The target is a GCN5-related N-acetyltransferase from Cytophagales, possibly a single domain of the protein: MKIEQVPLDLVWQIRHEVMWPNHPVDFVKVAEDLDGTHWGLMVGDECVSVISVFENGSEAQFRKFATLEKEQGKGYGSELLAFVLERLRQKGTKRIWCNARAEKTGFYRRFGMVETAHVFEKEGIAYVVMEIIH

The starting design is a 63-residue minibinder: VSFDLDEVRREYPRPGELEDFVAGLTRDELAELYWLAMAEGTPRDREVIGEAIRRAASEADDN

Predicted structure:
């Protein structure tokens, strides 16, 4: 098992399979992707989990955190997220945040993230902005 | 719901208006409008409508 930066075409492939499998691949692309840092967790030659990081000054957002359905429940997502959060902390990042599905806040709390007052809904899915302040 | 590209252009001529319109669409409606723009749209329709849809889709799902 190895965590490494991965090319965008692999990131989009994993995002597409996990998030939008029955819709155009273009729907998974973020405008800022060319300016982001994209991490993948590799098991052998297979990428099983991806996450994208966008830094601005002393803040960082992670987006599109996705683990292949067949590989979920094995701790891969947890290892990848922990790697990213620790790397950002060591770089001196003051605020790390994400748009979290309201049903997933318990997962992110285990990493020390807290819910903010910023909530919203998209396509019937409730989100809350979660953050770590250092 | 079926879409008409001429109607979309007429009713949402400004980028902010188009963005507001597509932000209210479901995943399937976004896909239908996207495919229509790719199949029947002018090059400008693909650029303008396609970009608005991609932005709405990227904001509709995250972590």
């Amino acid at each position: 098992m190895k965590i490494e930066q991965v090319p965008l075409d692999l990131v989009w492939q994993i995002r597409h399979e996990v998030m939008w499998p029955n819709h155009p691949v273009d729907f998974v692309k973020v405008a800022e992707d060319l300016d982001g840092t994209h991490w993948g967790l590799m098991v052998g030659d297979e990428c099983v989990s991806v996450i994208s990081v966008f830094e601005n000054g002393s803040e960082a957002q992670f987006r599109k955190f996705a683990t292949l359905e067949k590989e979920q429940g094995k701790g891969y997502g947890s290892e990848l997220l922990a790697f990213v959060l620790e790397r950002l902390r060591q770089k001196g990042t003051k605020r790390i945040w994400c748009n979290a599905r309201a049903e997933k806040t318990g997962f992110y709390r285990r990493f020390g993230m807290v819910e903010t007052a910023h909530v919203f809904e998209k396509e019937g899915i409730a989100y809350v902005v979660m953050e770590i302040i250092h | 719901v079926s879409f008409d590209l001429d109607e979309v252009r007429r009713e949402y001529p400004r980028p902010g208006e188009l963005e507001d319109f597509v932000a209210g669409l479901t995943r399937d409606e976004l896909a239908e409008l996207y495919w229509l723009a790719m199949a029947e749209g002018t090059p400008r329709d693909r650029e303008v409508i396609g970009e608005a849809i991609r932005r709405a889709a990227s904001e509709a799902d995250d972590n």

The binder's third and fourth helices lie against a largely hydrophobic patch formed by target M19, W20, H23, P24 and F27. Its C-terminal tail reaches the strand and loop at target F62 to F65, along with target N99. Charged target residues, including D26, R63, R101 and E123, border these surfaces. Nothing here is measured in a laboratory, as both the structures and the effects of mutations are computed.

Mutant A57→S has greatly diminished predicted binding. In the starting design, the methyl group of binder A57, in helix 4, rests against target W20 and F27. The variant has no reliable pose, but a plausible cause is that serine brings a hydroxyl between aromatic rings that offer it little hydrogen bonding.

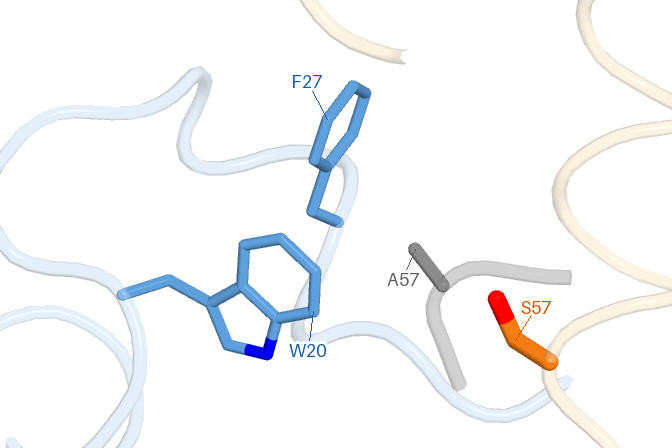
A57→S laid onto the earlier pose beside target W20 and F27, with the old side chain gray, the new one orange and target residues blue. These views use one predicted model apiece and draw its polar contacts as dashes; the description keeps to bonds found in a majority of the models.

In the modelled complex, the N63→Y variant binds less favorably than the starting design. Binder N63, the last residue of the tail, hydrogen-bonds to the backbone of target F62, K64, F65 and N99. The variant's placement is uncertain, and a bulky ring probably cannot reproduce the bonds of a compact amide.

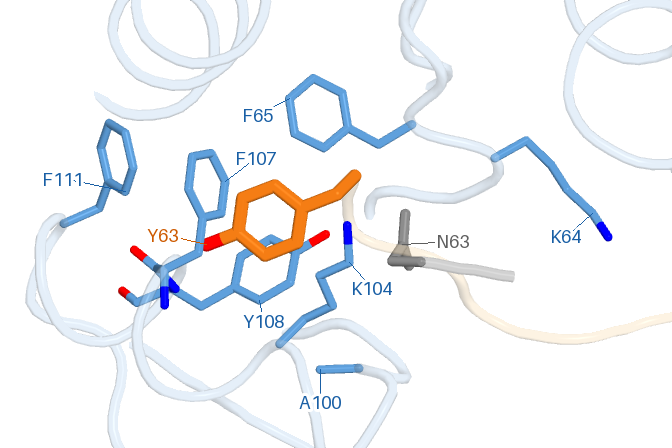
N63→Y laid onto the earlier pose near target K64, F65 and Y108.

R27→E + L30→I is expected to make a much looser binder. In helix 3, binder R27 hydrogen-bonds to the target M19 backbone, lies along target W20 and H23, and forms a salt bridge with target E123, while binder L30 touches target F27. No dependable pose results. Glutamate would repel E123, though its effect cannot be separated from that of the isoleucine.

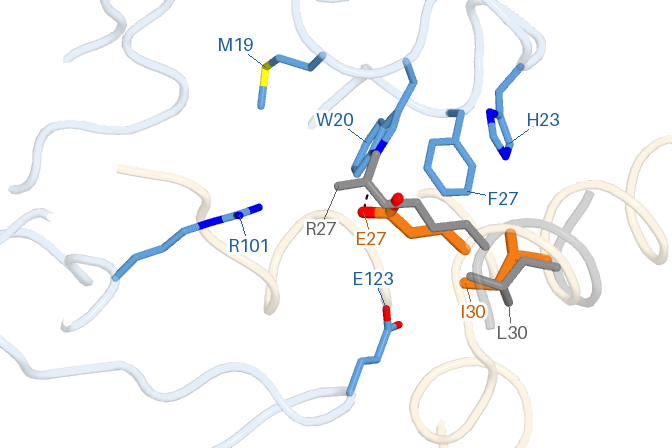
R27→E + L30→I among target M19, W20, H23, F27 and E123.

E59→Y is predicted to be unfavorable for binding. Binder E59, in helix 4, forms a salt bridge with target R63. The variant cannot be placed with confidence, and the loss of that charge pair is a reasonable explanation.

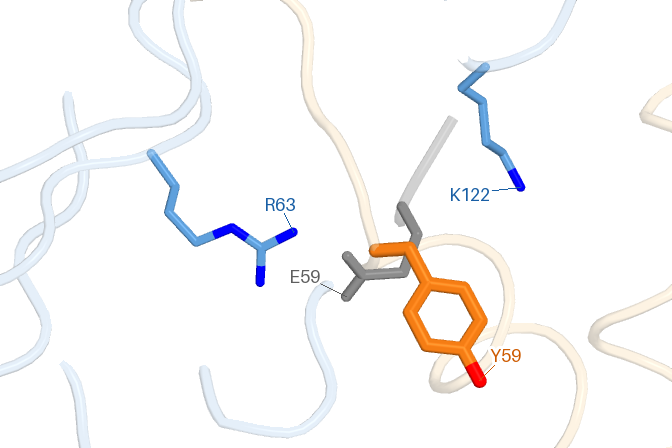
E59→Y beside target R63 and K122.

After A57→D + S58→E, computed binding is sharply reduced. Binder A57 sits against target W20 and F27, and the backbone of binder S58 hydrogen-bonds to target R63 and K64. The new geometry is unresolved. Burying a carboxylate against the rings should be costly, consistent with the serine result at position 57, but the glutamate may also contribute.

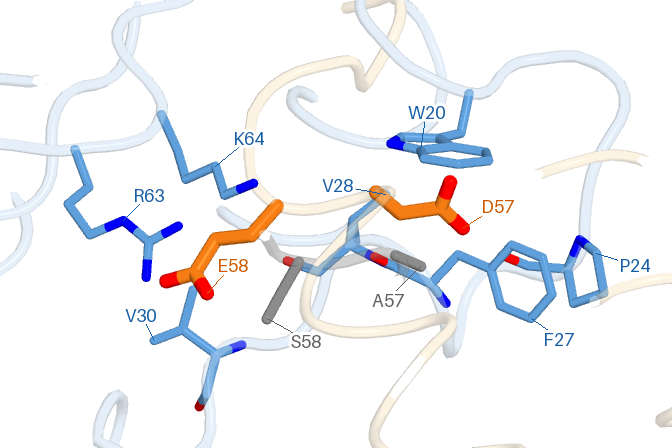
A57→D + S58→E laid onto the earlier pose near target W20, F27, R63 and K64.

Mutant T26→R + N63→F shows a large drop in predicted binding. Binder T26, in the loop before helix 3, only grazes target E123, whereas binder N63 is closely bonded to the target backbone. The variant finds no convincing pose. Phenylalanine's side chain cannot replace those hydrogen bonds, which may account for the drop, although the arginine is not tested alone.

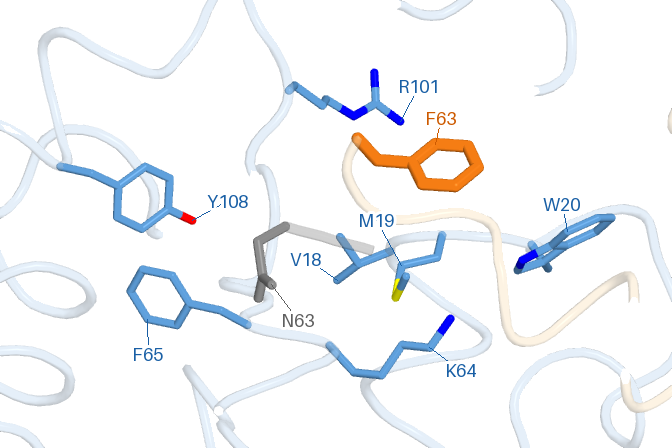
N63→F laid onto the earlier pose near target W20, K64, F65 and Y108.

In the modelled complex, the L30→M + A60→V variant binds about as favorably as the starting design. Binder M30 meets target F27 as leucine does. In helix 4, binder V60 keeps alanine's contact with target E123 and its backbone hydrogen bond to target Y127, and also reaches target W20. Binder D62, however, loses a hydrogen bond to target N99. These small changes may offset one another, and the mutations are not kept.

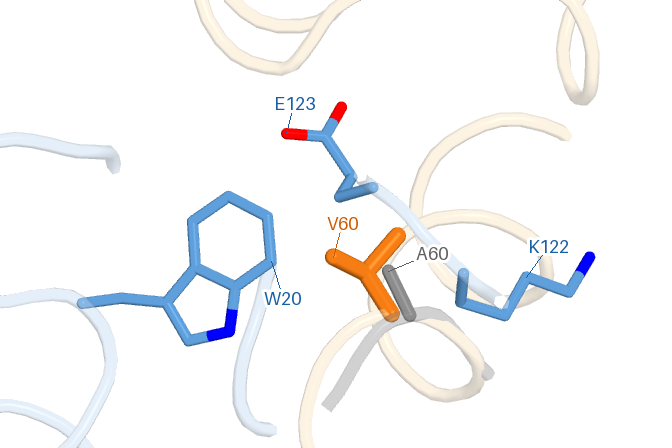
A60→V beside target W20, K122 and E123.

L25→A + R27→K is predicted to loosen binding considerably. Binder L25, in the loop before helix 3, has only a marginal contact with target E123, and the variant has no trustworthy pose. Lysine retains the charge of binder R27 but lacks the flat, branched group that may let it bond to target M19 and E123 at once. Shortening L25 could also disturb the binder's fold.

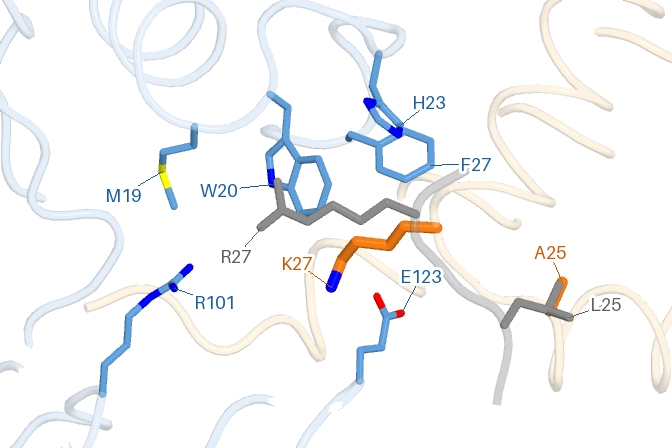
L25→A + R27→K near target M19, W20, H23 and E123.

Y34→W + S58→Y is computed to be strongly favorable for binding, and becomes the best design so far. In helix 3, binder W34 keeps the packing on target P24, D26 and F27 but gives up the hydrogen bond to D26. Where serine offers only backbone bonds, binder Y58 spreads across target V28, K29, V30, R63 and K64 and hydrogen-bonds to target D33, retaining the backbone bond to K64. Binder R55 also gains a salt bridge with target E32. The contacts point to Y58, whose ring covers nonpolar surface while its hydroxyl finds an acid, but neither mutation is isolated.

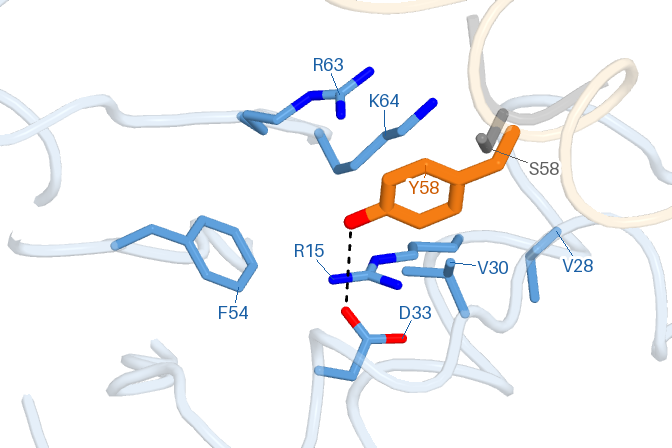
S58→Y among target V28, V30, D33, R63 and K64.

After D28→N + W34→Y, predicted binding falls far below that of the best design so far. In helix 3, binder N28 hydrogen-bonds to target H23 just as aspartate does, and binder Y34 keeps its packing and regains the bond to target D26. The contacts do not explain this result.

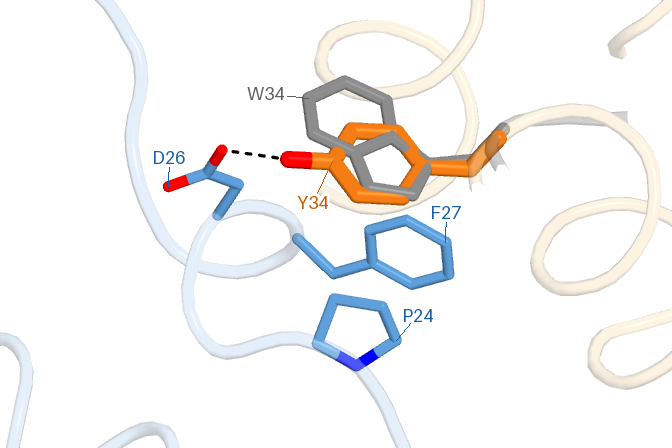
W34→Y beside target P24, D26 and F27.

Mutant R27→K + R55→H has much weaker computed binding. Binder K27 still reaches the target M19 backbone, W20 and H23, but no longer engages target E123. In helix 4, binder H55 loses the salt bridge with target E32 and merely brushes target V30, and binder Y58 slips off target V28. Either lost charge pair could be responsible.

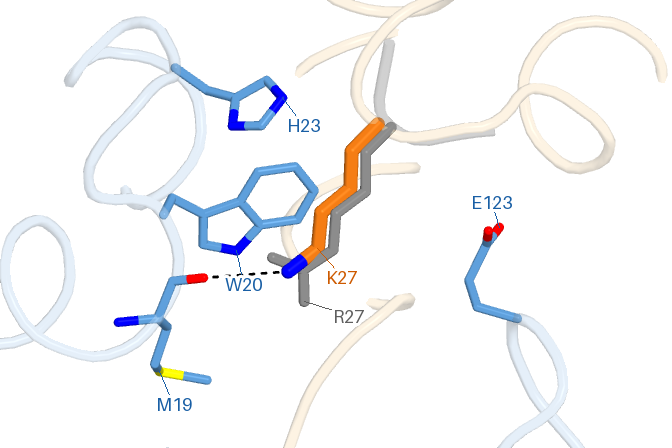
R27→K among target M19, W20, H23 and E123.

In the modelled complex, the A60→R variant binds more favorably and becomes the best design so far. Binder A60 at this stage touches only target W20, whereas arginine extends to target E123 and forms a salt bridge. Binder E59 gains a backbone hydrogen bond to target K122, while binder D61 loses its bond to target Y127. Since valine here, alongside L30→M, brings no predicted gain, charge and reach probably matter more than added bulk.

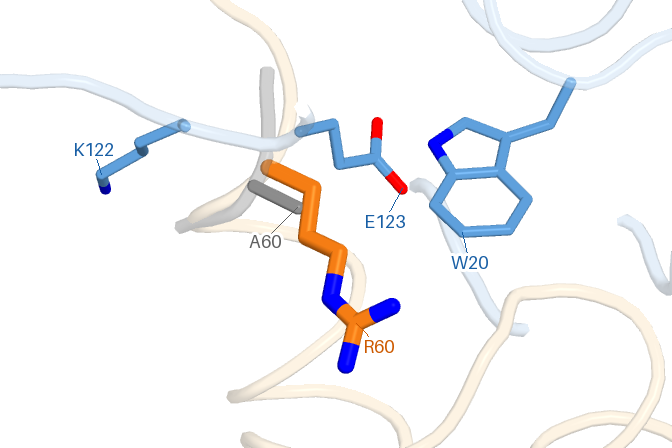
A60→R beside target W20, K122 and E123.

W34→L + W35→V is expected to give a far looser binder. Binder W34 covers target P24, D26 and F27, and its helix 3 neighbor W35 also rests on P24. The variant lacks a credible pose. Removing both rings may leave this patch poorly covered, and valine is also a weak helix former.

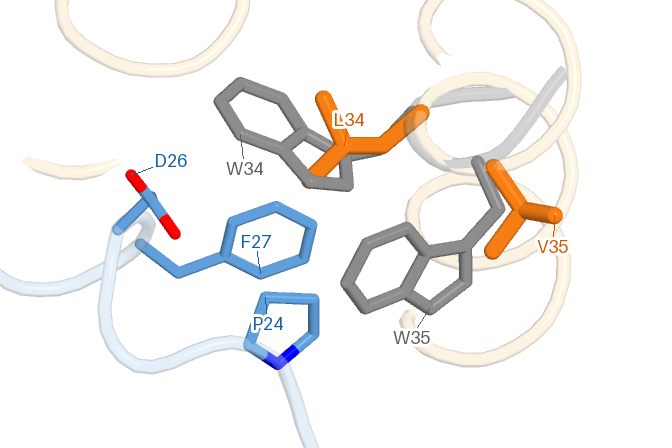
W34→L + W35→V laid onto the earlier pose near target P24, D26 and F27.

A31→F + N63→P is predicted to be highly unfavorable for binding. Binder A31, in helix 3, sits close against target F27, where a ring may not fit. Proline has neither the side-chain amide nor the backbone NH with which binder N63 can bond to the target backbone. Without a settled pose, both explanations remain possible.

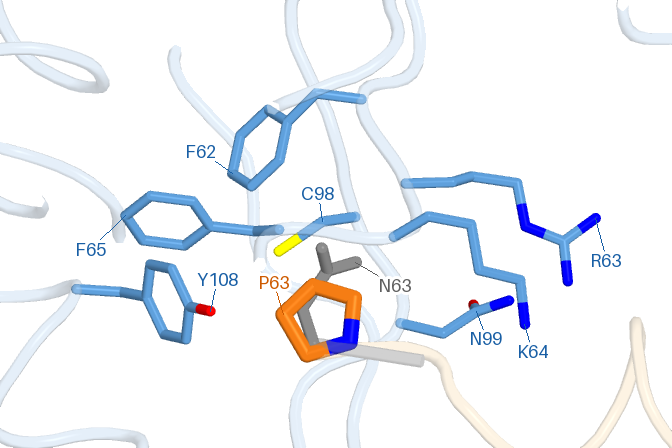
N63→P near target F62, K64, F65, N99 and Y108.

After R27→L + R60→W, computed binding is greatly reduced. Both binder arginines form salt bridges with target E123, and R27 also bonds to the target M19 backbone. No reliable arrangement emerges for the variant. Two hydrophobic replacements would leave E123 without either partner, which probably outweighs any new packing.

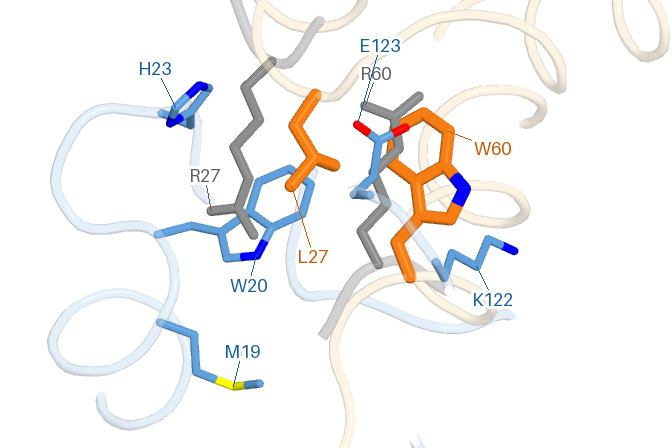
R27→L + R60→W near target M19, W20, H23 and E123.

Mutant A57→K suffers a large loss of predicted binding. It puts a long, charged chain where binder A57 meets target W20 and F27, and its pose is uncertain. Together with the serine and aspartate variants, this suggests a snug nonpolar site that accepts polar groups poorly.

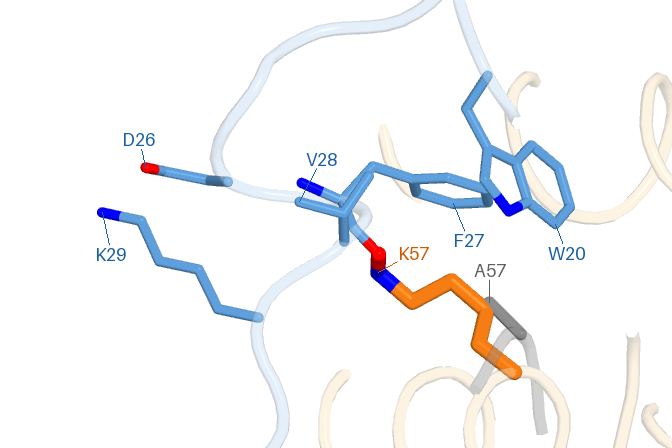
A57→K beside target W20, D26 and F27.

In the modelled complex, the R54→F + E59→D variant binds less favorably than the best design so far. In helix 4, binder F54 adds target F27 to arginine's contact with target D26, but binder W34 loses its packing on target P24 and D26. Binder D59 scarcely reaches target K122, giving up glutamate's salt bridges to target R63 and K122 and its backbone bond to K122. Aspartate may be too short, and the new ring may displace W34.

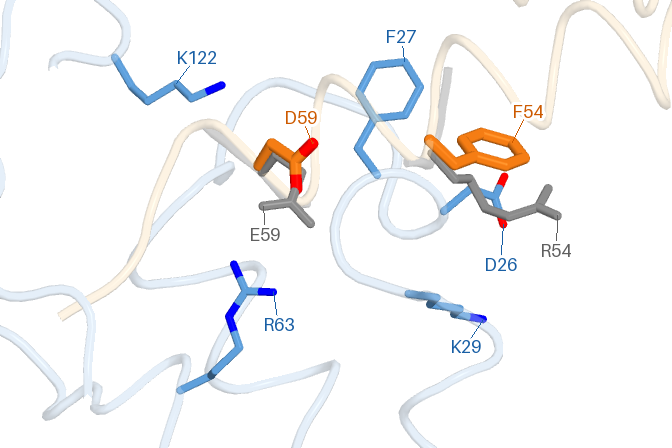
R54→F + E59→D near target D26, F27, R63 and K122.

W34→Y + W35→L is predicted to make a tighter binder, and both mutations are kept. Binder Y34 preserves the packing on target P24, D26 and F27 and restores the hydrogen bond to D26. Binder L35 still touches target P24, which binder A31 now reaches too, perhaps because the smaller side chains allow a closer fit. Neither mutation can be credited alone. The result does cast suspicion on D28→N in the earlier pairing with W34→Y, although the backgrounds differ.

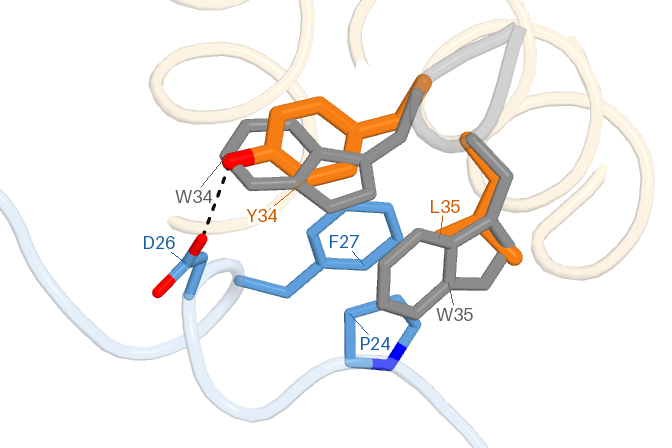
W34→Y + W35→L beside target P24, D26 and F27.

This last design is the best overall, carrying W35→L + S58→Y + A60→R relative to the start, with much better predicted binding and a confidently modelled interface: VSFDLDEVRREYPRPGELEDFVAGLTRDELAELYLLAMAEGTPRDREVIGEAIRRAAYERDDN

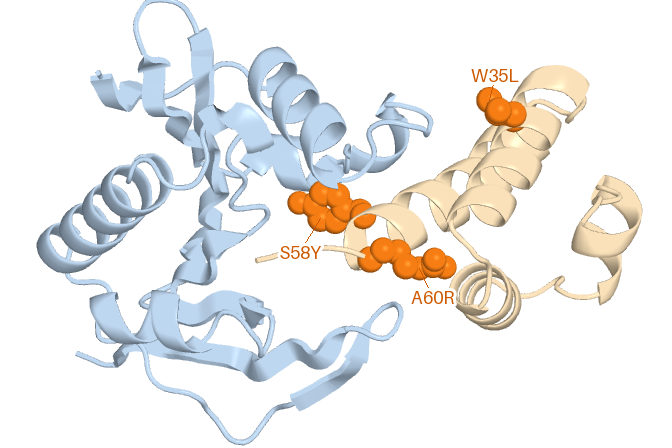
The whole final complex, with the target pale blue, the binder pale orange and the side chains that differ from the start as orange spheres.

The predictions favor close nonpolar packing on target W20, P24 and F27. That means alanine at binder position 57 and probably 31, leucine or methionine at 30, and an aromatic ring at 34, with leucine sufficient at 35 beside Y34. They also favor tyrosine at binder position 58, covering target V28 and V30 and bonding to target D33.

Around this core, the favored designs use long charged side chains, with binder R27 and R60 facing target E123, binder R55 facing target E32, and binder E59 facing target R63 and K122. They retain binder D28 next to target H23, and binder N63 to hydrogen-bond with the target backbone.

The predictions argue against polar or charged residues at binder position 57, rings at 63, and the loss of glutamate at 59. With less certainty, because these mutations occur only in pairs, they also disfavor replacing binder R27, R55 or D28, placing proline at 63, and removing both rings at 34 and 35. Similar chemistry is no guarantee at this site, since designs that swap lysine for arginine or aspartate for glutamate have weaker predicted binding.